The target is a C_GCAxxG_C_C family protein from Bacillota.

Target sequence: MTRMEETEALRARTDVHYNCCQSVLVPFADLCGLDKETAFKLGANFGSGMRHGSTCGAVTGALMVLGLAGKGADEATALMRRFREKNQVLDCANLLRLAKERGEERKCHCDRMVYEAVELLEELLGGE

Starting minibinder sequence: GYWERIRERFPLPAIMIRDFVEDNGIDFDELWEEAERRVEAESGSATLEEVVEYLMDYIMRNYF

Backbone model:
């Protein structure tokens, strides 16, 4: 199962809720040296922009993966820049407002943020 | 009112709360007053920050 396939499966679950951070982090747990339960706990408080509408959980989850994979400021900056180029901002609150202005359904928007973050991670981790 | 203070001190939560009440046709004043009552009952006080934190948690459970 690819990391994207696992991410998609987590987002489709109705029995256990995976927030945006968990949905990015858990599929990469093995690469991070974490079991999935530990990754789930680590990401638990980063949903909804750290419960404050701040930095998107998909972005924070991706930054956690980069750090644990031994990547530094260059990769982190590249991830955030590329995310912002596509989405204009990094914070959960403004991302949701922009999605609402485009008429995009909220769940669809949040899933897209997760999938875009996973794509960026795969490029930065594997496309060296 | 409440709204101006929330926007000034908690600008990002303010965006999310506004979107939530608009999307669901909720009266903000009624939502705020109910949140104040619940926070007061749980902790003995209902500061601006405590009520905003309660609403963010409520939105997370019911909107995400």
């Amino acid at each position: 199962m690819t990391r994207m396939e696992e991410t998609e499966a987590l987002r489709a679950r109705t029995d256990v809720h995976y927030n945006c951070c968990q949905s990015v982090l858990v599929p990469f747990a093995d690469l991070c040296g974490l079991d999935k339960e530990t990754a789930f706990k680590l990401g638990a408080n980063f949903g909804s922009g750290m419960r404050h509408g701040s930095t998107c959980g998909a972005v924070t989850g991706a930054l956690m993966v980069l750090g644990l994979a031994g990547k530094g400021a260059d990769e982190a900056t590249a991830l955030m820049r590329r995310f912002r180029e596509k989405n204009q901002v990094l914070d959960c609150a403004n991302l949701l407002r922009l999605a609402k202005e485009r008429g995009e359904e909220r769940k669809c928007h949040c899933d897209r943020m997760v999938y875009e973050a996973v794509e960026l991670l795969e490029e930065l981790l594997g496309g060296e | 009112g409440y709204w101006e203070r929330i926007r000034e001190r908690f600008p990002l939560p303010a965006i999310m709360i506004r979107d939530f009440v608009e999307d669901n046709g909720i009266d903000f004043d009624e939502l705020w007053e109910e949140a104040e009552r619940r926070v007061e009952a749980e902790s003995g006080s209902a500061t601006l920050e405590e009520v905003v934190e309660y609403l963010m948690d409520y939105i997370m459970r019911n909107y995400f």

Every structure and binding outcome here is a computed prediction, with nothing measured in the lab.

The first candidate is M16→F, in the binder's second helix, where methionine rests against the target's G53, C92 and A93. Predicted binding is reduced, and the starting design stays. No reliable bound arrangement emerges, so the cause is uncertain, but a rigid ring may fit these surroundings less easily than a flexible chain.

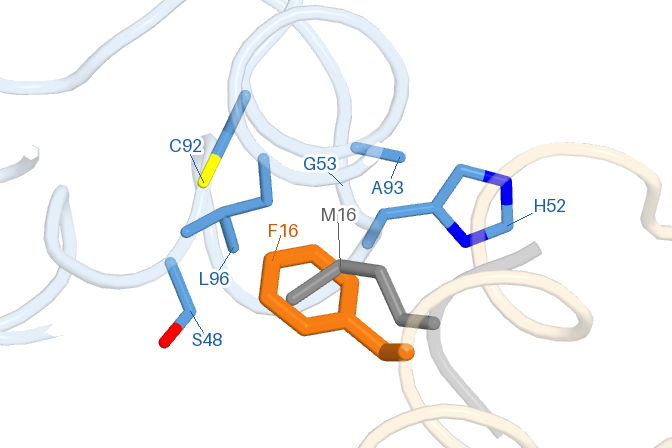
M16→F, with the old side chain in gray, the new one in orange, and target residues including G53, C92 and A93 in blue. Here and below, any dashes link polar atoms that lie close in one sampled model; the text goes by what most predictions agree on, which may be fewer bonds.

M16→T + Y63→D changes the same methionine along with a tyrosine in the fourth helix, which lies against the target's R106 and hydrogen-bonds to it through its own backbone. The pair reduces predicted binding. The binder cannot be placed with confidence; both new side chains are shorter and may cover too little of the target.

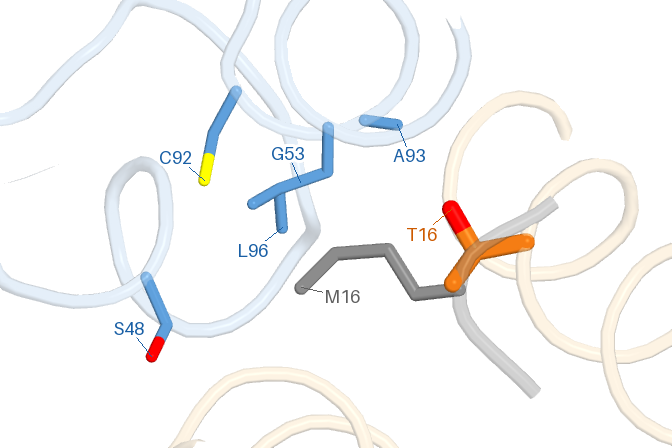
M16→T beside the target's G53, C92, A93 and L96.

M16→W puts tryptophan where methionine meets the target's G53, C92 and A93. Again predicted binding is reduced. There is no dependable complex to inspect, though the double ring may be too bulky for this spot.

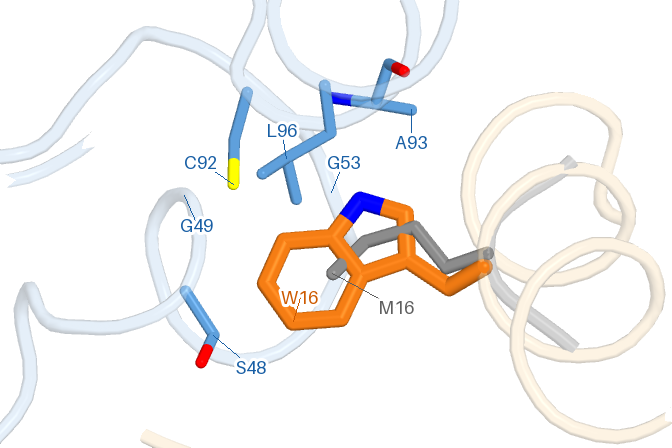
M16→W laid onto the earlier design's pose, near the target's S48, G53, C92 and A93.

Next comes L12→P + R18→M, both in the second helix. The leucine touches the target's G53, S54 and A93, while the arginine has no lasting contact. The result is reduced predicted binding, with no clear docking position. Proline offers less reach than leucine and constrains the backbone, but losing the arginine could also matter.

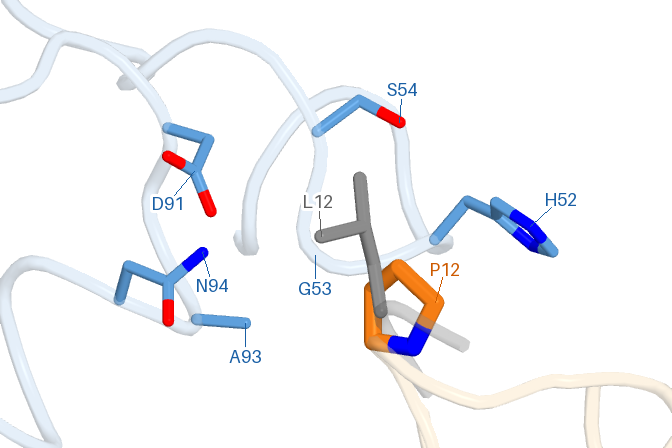
L12→P near the target's G53, S54 and A93.

D19→T replaces a second-helix aspartate that lies against the target's K100 and forms a salt bridge with it. Predicted binding is improved, making this the best design so far. Threonine only grazes the target's L96, but the binder's M16 now reaches target residues S48 and L96. The binder's E22 trades its salt bridge with target K100 for simple packing, and its I15 loses touch with target R97. A small neutral residue may let the helix settle against nonpolar surface, outweighing the lost charge pairs.

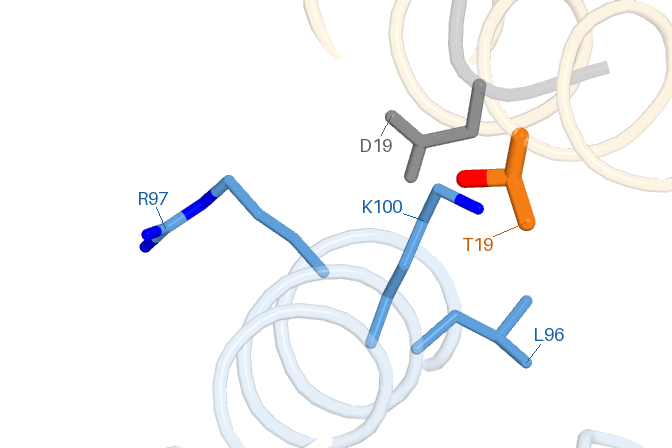
D19→T alongside the target's L96, R97 and K100.

On that background, L12→N + F64→M changes the leucine beside the target's G53, S54 and A93, and the terminal phenylalanine, whose backbone at this stage hydrogen-bonds to the target's H17. This improves predicted binding, and both substitutions are carried forward. Asparagine still touches the target's G53 and A93 and adds hydrogen bonds to its D91 and the G53 backbone. Methionine lies against the target's R106 and bonds to it through its own backbone. Asparagine's amide seems well suited to those polar partners, although either substitution could supply the gain.

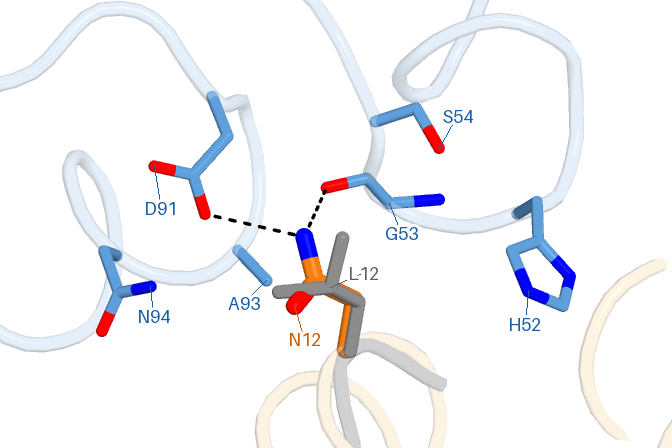
L12→N among the target's G53, S54, D91 and A93.

N12→V + I15→L + D23→W + Y63→E alters contacts across the interface. On the target, the asparagine bonds to G53 and D91, the isoleucine touches A93 and R97, the aspartate pairs with K100, and the tyrosine meets R106. Predicted binding is greatly reduced. Tryptophan spreads over the target's L96, A99, K100 and R106, and leucine adds its N94, yet position 12 loses its hydrogen bonds, the salt bridge disappears, and the binder's M64 lets go of target R106. Extra packing apparently cannot make up for those losses.

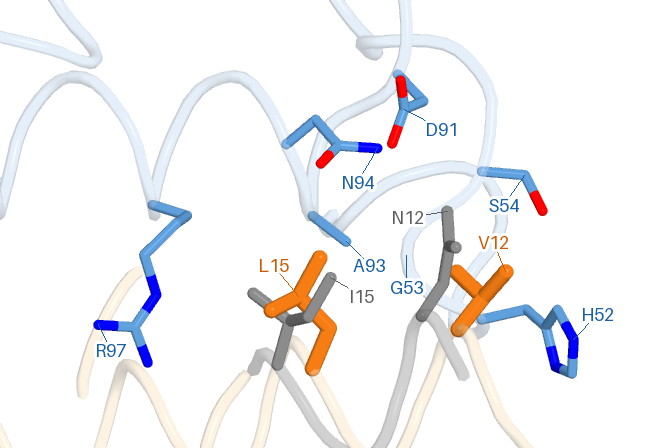
N12→V + I15→L facing the target's G53, D91, A93, N94 and R97.

Y63→F removes just the hydroxyl from the tyrosine lying against the target's R106. Predicted binding is reduced. The backbone hydrogen bond survives, but neither binder residue 63 nor 64 now packs against that arginine, and the binder's M64 replaces its T19 against target L96. The hydroxyl may help position the binder's tail in this design.

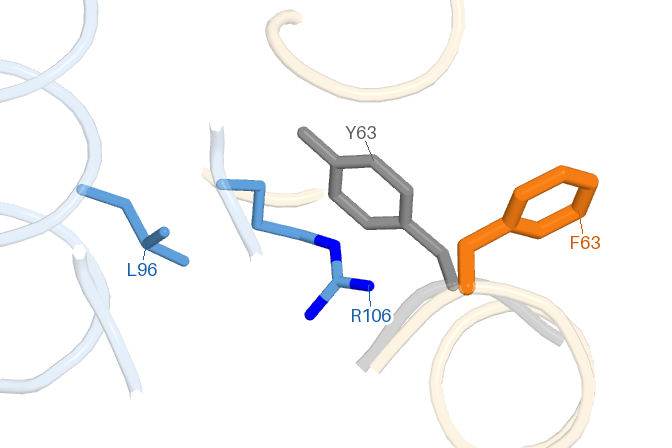
Y63→F next to the target's L96 and R106.

In F10→D + T19→I + D57→Q + Y63→E, the original residues respectively brush the target's H52, touch its L96, form a salt bridge with its R51, and hold its R106. Together the substitutions reduce predicted binding. The new loop aspartate hydrogen-bonds to target H52, and isoleucine reaches target L96, R97 and K100. However, the R51 salt bridge and the tail's backbone bonds to R106 are gone, suggesting that these target arginines matter more than the additions.

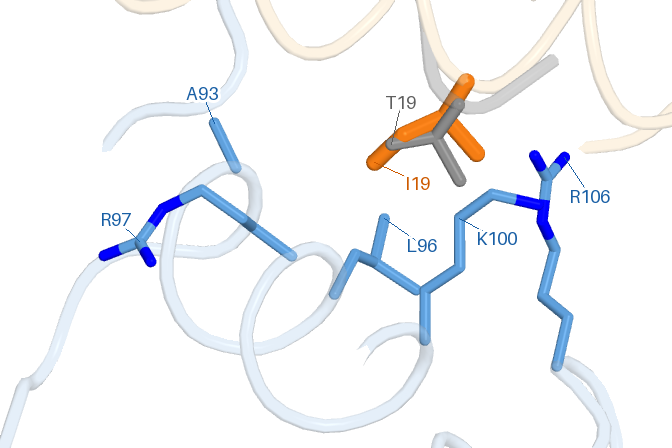
T19→I near the target's L96, R97 and K100.

N12→T + P13→A + Y63→K replaces the asparagine bonded to the target's G53 and D91, the proline against its H52, and the tyrosine at its R106. Predicted binding is sharply reduced, and no trustworthy complex results. Threonine may be too short to reproduce asparagine's bonds, and lysine would bring positive charge toward an arginine, but the effects cannot be separated.

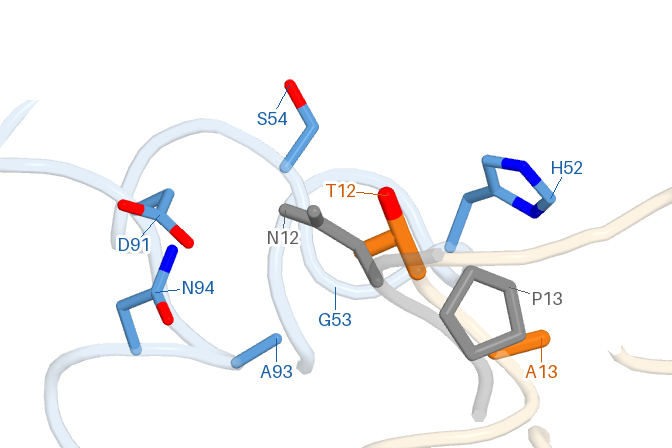
N12→T + P13→A beside the target's H52, G53 and D91.

With N12→D + D57→S, the binder gives up the amide bonded to the target's G53 and D91 and the acid paired with its R51. There is a large reduction in predicted binding. The new aspartate still touches target G53 and A93, but lacks asparagine's hydrogen-bond donor and puts negative charge beside target D91. Serine hardly reaches target R51, and the binder's M64 loses its backbone bond to target R106. Repulsion and lost polar contacts probably compound each other.

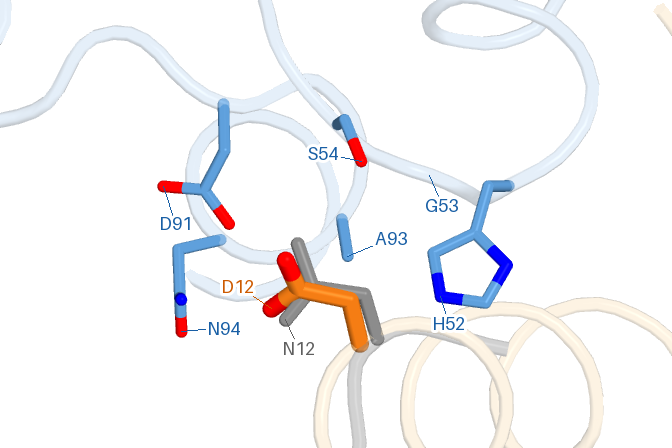
N12→D near the target's G53, D91 and A93.

The next candidate is W3→Y + M16→F + F20→I. The methionine sits against the target's G53, C92, A93 and L96, while the binder's W3, in the first helix, and F20, in the second, make no consistent contact. Predicted binding is improved, and all three substitutions join the best design so far. Phenylalanine keeps methionine's partners and adds target S48, isoleucine reaches target L96 and R106, and tyrosine stays out of the interface. The gain comes despite a looser tail and loss of the salt bridge from binder D23 to target K100.

M16→F alone reduced predicted binding in the starting design, so context matters. Binder position 20 is one helical turn away, and shrinking it may make room for the ring, though the substitutions adopted earlier could also help.

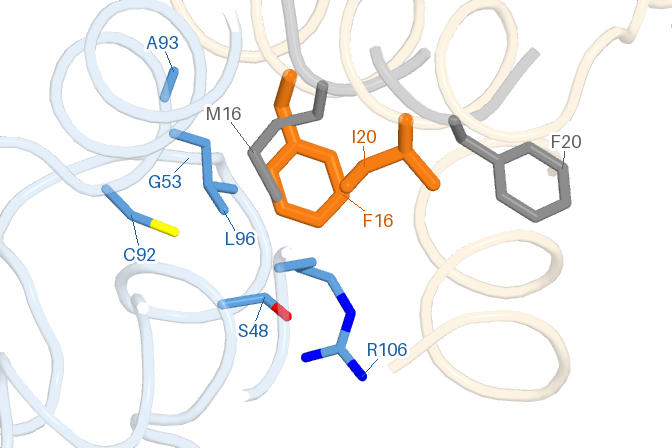
M16→F + F20→I with the target's S48, G53, C92, A93, L96 and R106.

I15→Y + M56→H changes the isoleucine against the target's A93 and R97 and a fourth-helix methionine against its R51 and H52. This leaves predicted binding greatly reduced. The binder's placement becomes uncertain, perhaps because rigid, more polar rings fit poorly at one or both of these packing sites.

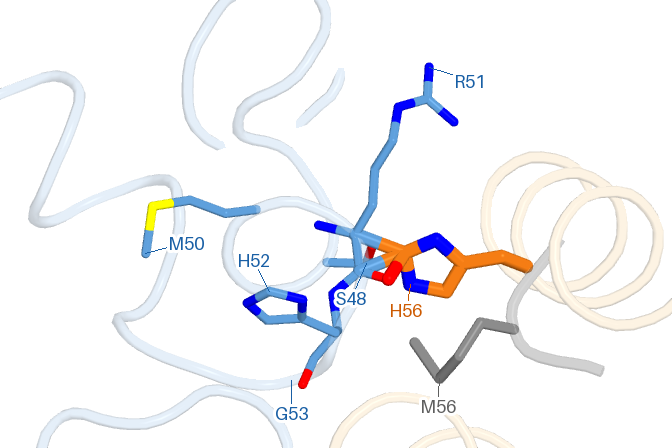
M56→H by the target's S48, R51 and H52.

Y58→F + I59→T + M60→I lies wholly in the fourth helix. Of these residues, only the methionine steadily touches the target, at S48 and R51. Predicted binding is essentially unchanged, and the candidate is not kept. Isoleucine meets the same partners and the other two positions remain out of contact, which probably explains the tie.

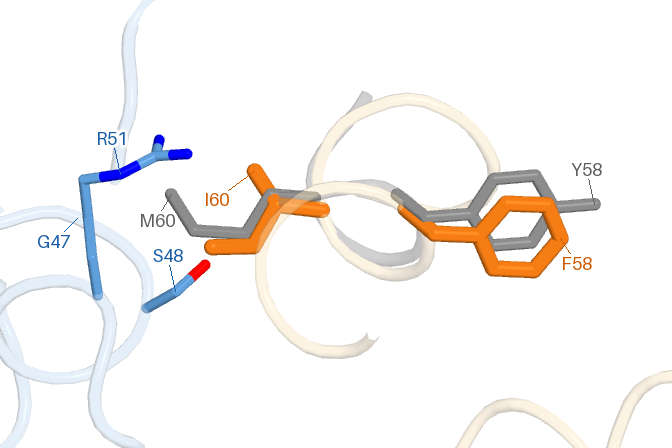
M60→I + Y58→F with the target's G47, S48 and R51.

E40→A + M60→I combines the same swap at the target's S48 and R51 with replacement of a third-helix glutamate that has no regular target partner. Predicted binding is again about unchanged, so the best design so far stands. Isoleucine preserves methionine's contacts, although the binder's M56 slips off target R51. Either nonpolar side chain appears adequate at position 60.

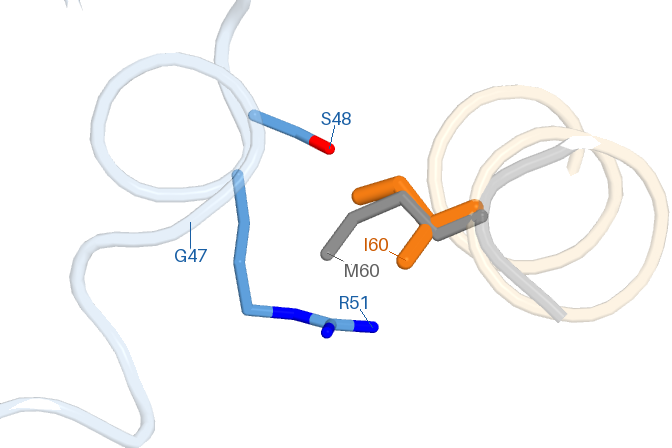
M60→I beside the target's G47, S48 and R51.

P13→A alters only the proline early in the second helix, which leans on the target's H52. Predicted binding is reduced. Alanine scarcely reaches the histidine, and the binder's M56 loses contact with target R51. Proline's ring likely supplies both a packing surface and useful rigidity.

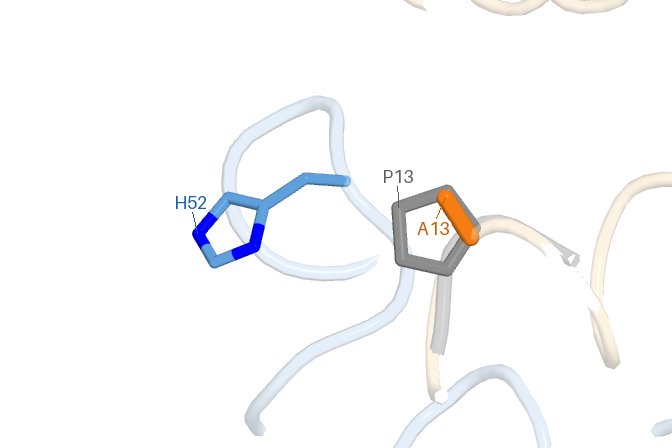
P13→A next to the target's H52.

In E22→Q + N24→E + M60→I + Y63→F, the original glutamate skims the target's K100, the asparagine has no stable contact, the methionine touches target S48 and R51, and the tyrosine's backbone bonds to target R106. The combination improves predicted binding and is carried forward. The binder's new E24 forms a salt bridge with target R106, and its D23 now pairs with both K100 and R106 on the target. The other substituted positions keep their contacts, while the binder's M56 and M64 lose some packing.

Better charge matching is a plausible reason, though no candidate tests N24→E alone. Y63→F may be tolerable now because the tyrosine had already stopped packing against the arginine.

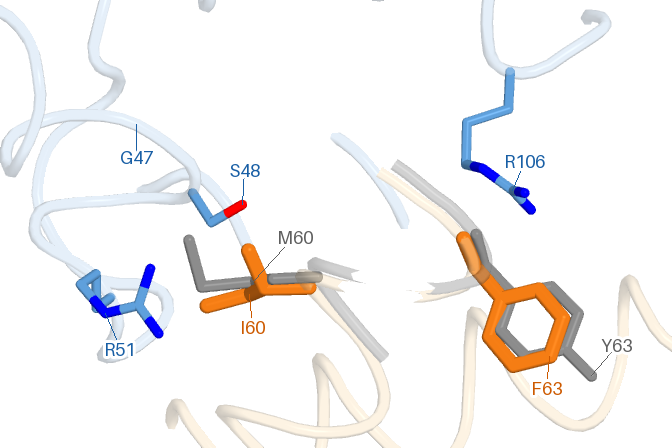
M60→I + Y63→F with the target's G47, S48, R51 and R106.

M64→R replaces the terminal methionine, which only lightly contacts the target's H17, S48, L96 and R106. Predicted binding is strongly reduced, with no convincing bound structure. Repulsion from target R106 is one possible cause, since even a loosely placed residue can bring an unwelcome charge.

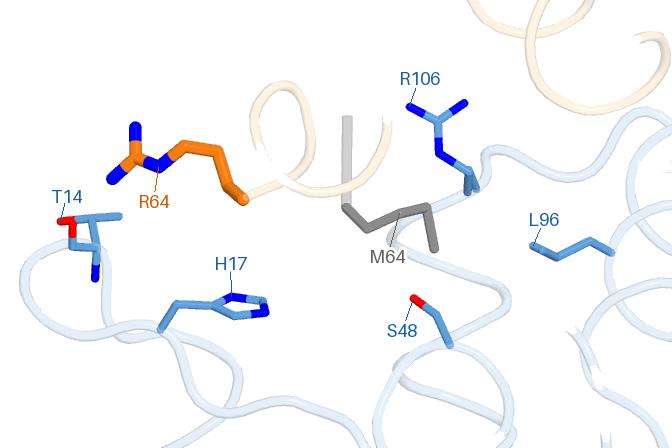
M64→R laid onto the earlier design's pose, near the target's H17, S48, L96 and R106.

P13→S + W32→Y + E53→L + M64→F changes the proline against the target's H52, two helical residues without steady contacts, and that loosely held methionine. Predicted binding comes out reduced. Serine hydrogen-bonds to the backbone of target H52 and phenylalanine settles against target L96 and R106, so the new contacts do not readily explain the drop. Losing proline may be the cost, as with P13→A, or the other substitutions may disturb the binder's fold.

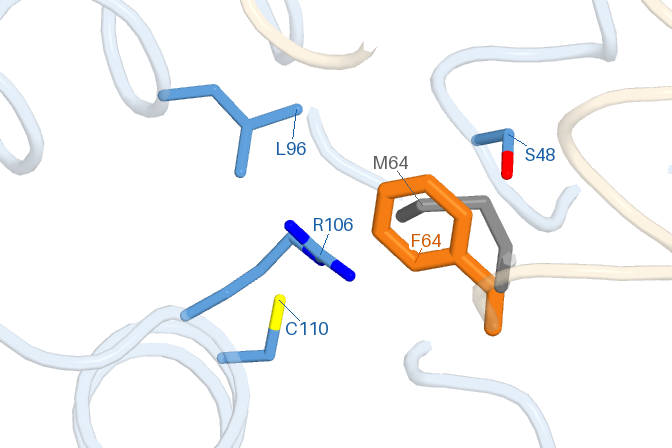
M64→F among the target's S48, L96, R106 and C110.

The best design overall is the one produced by E22→Q + N24→E + M60→I + Y63→F, which also inherits W3→Y + L12→N + M16→F + D19→T + F20→I + F64→M. Its predicted binding is greatly improved over the start, and its interface is modelled with confidence.

Final sequence: GYYERIRERFPNPAIFIRTIVQDEGIDFDELWEEAERRVEAESGSATLEEVVEYLMDYIIRNFM

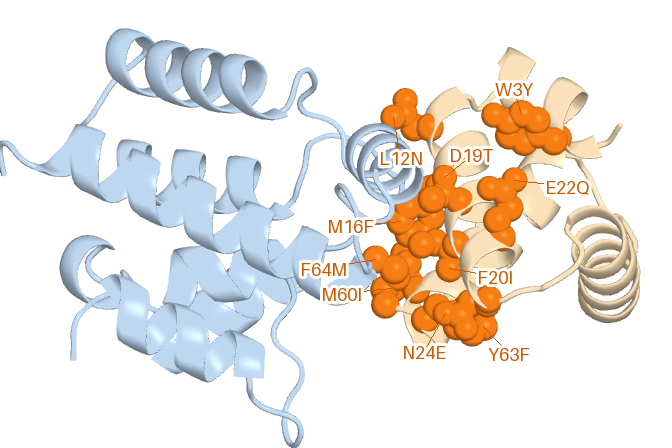
The whole final complex, with the target in pale blue, the binder in pale orange, and side chains that differ from the start as orange spheres.

The predictions favor a binder that engages this target through its second and fourth helices. At binder position 12, they favor asparagine, whose neutral amide can bond to the target's D91 and G53 backbone. Candidates replacing it with valine, threonine or aspartate all fare far worse, though each carries other changes. Position 13 is best left as proline against the target's H52.

The middle of the second helix calls for mostly nonpolar packing: the binder's I15 against target A93 and R97, and its F16 across target S48, G53, C92, A93 and L96. That phenylalanine is favored in a design that also has a small, neutral T19 and an aliphatic I20, but not as a lone change to the start. Farther along, the predictions favor acids at 23 and 24, facing the target's K100 and R106.

On the fourth helix, the favored arrangement has the binder's M56 against target H52, its acidic D57 paired with target R51, methionine or isoleucine at 60, and an aromatic residue at 63 whose backbone bonds to target R106. The predictions argue against negative charge beside the target's D91, positive charge at the binder's tail, and giving up the hydrogen bonds at 12 or the salt bridge at 57 for more packing elsewhere.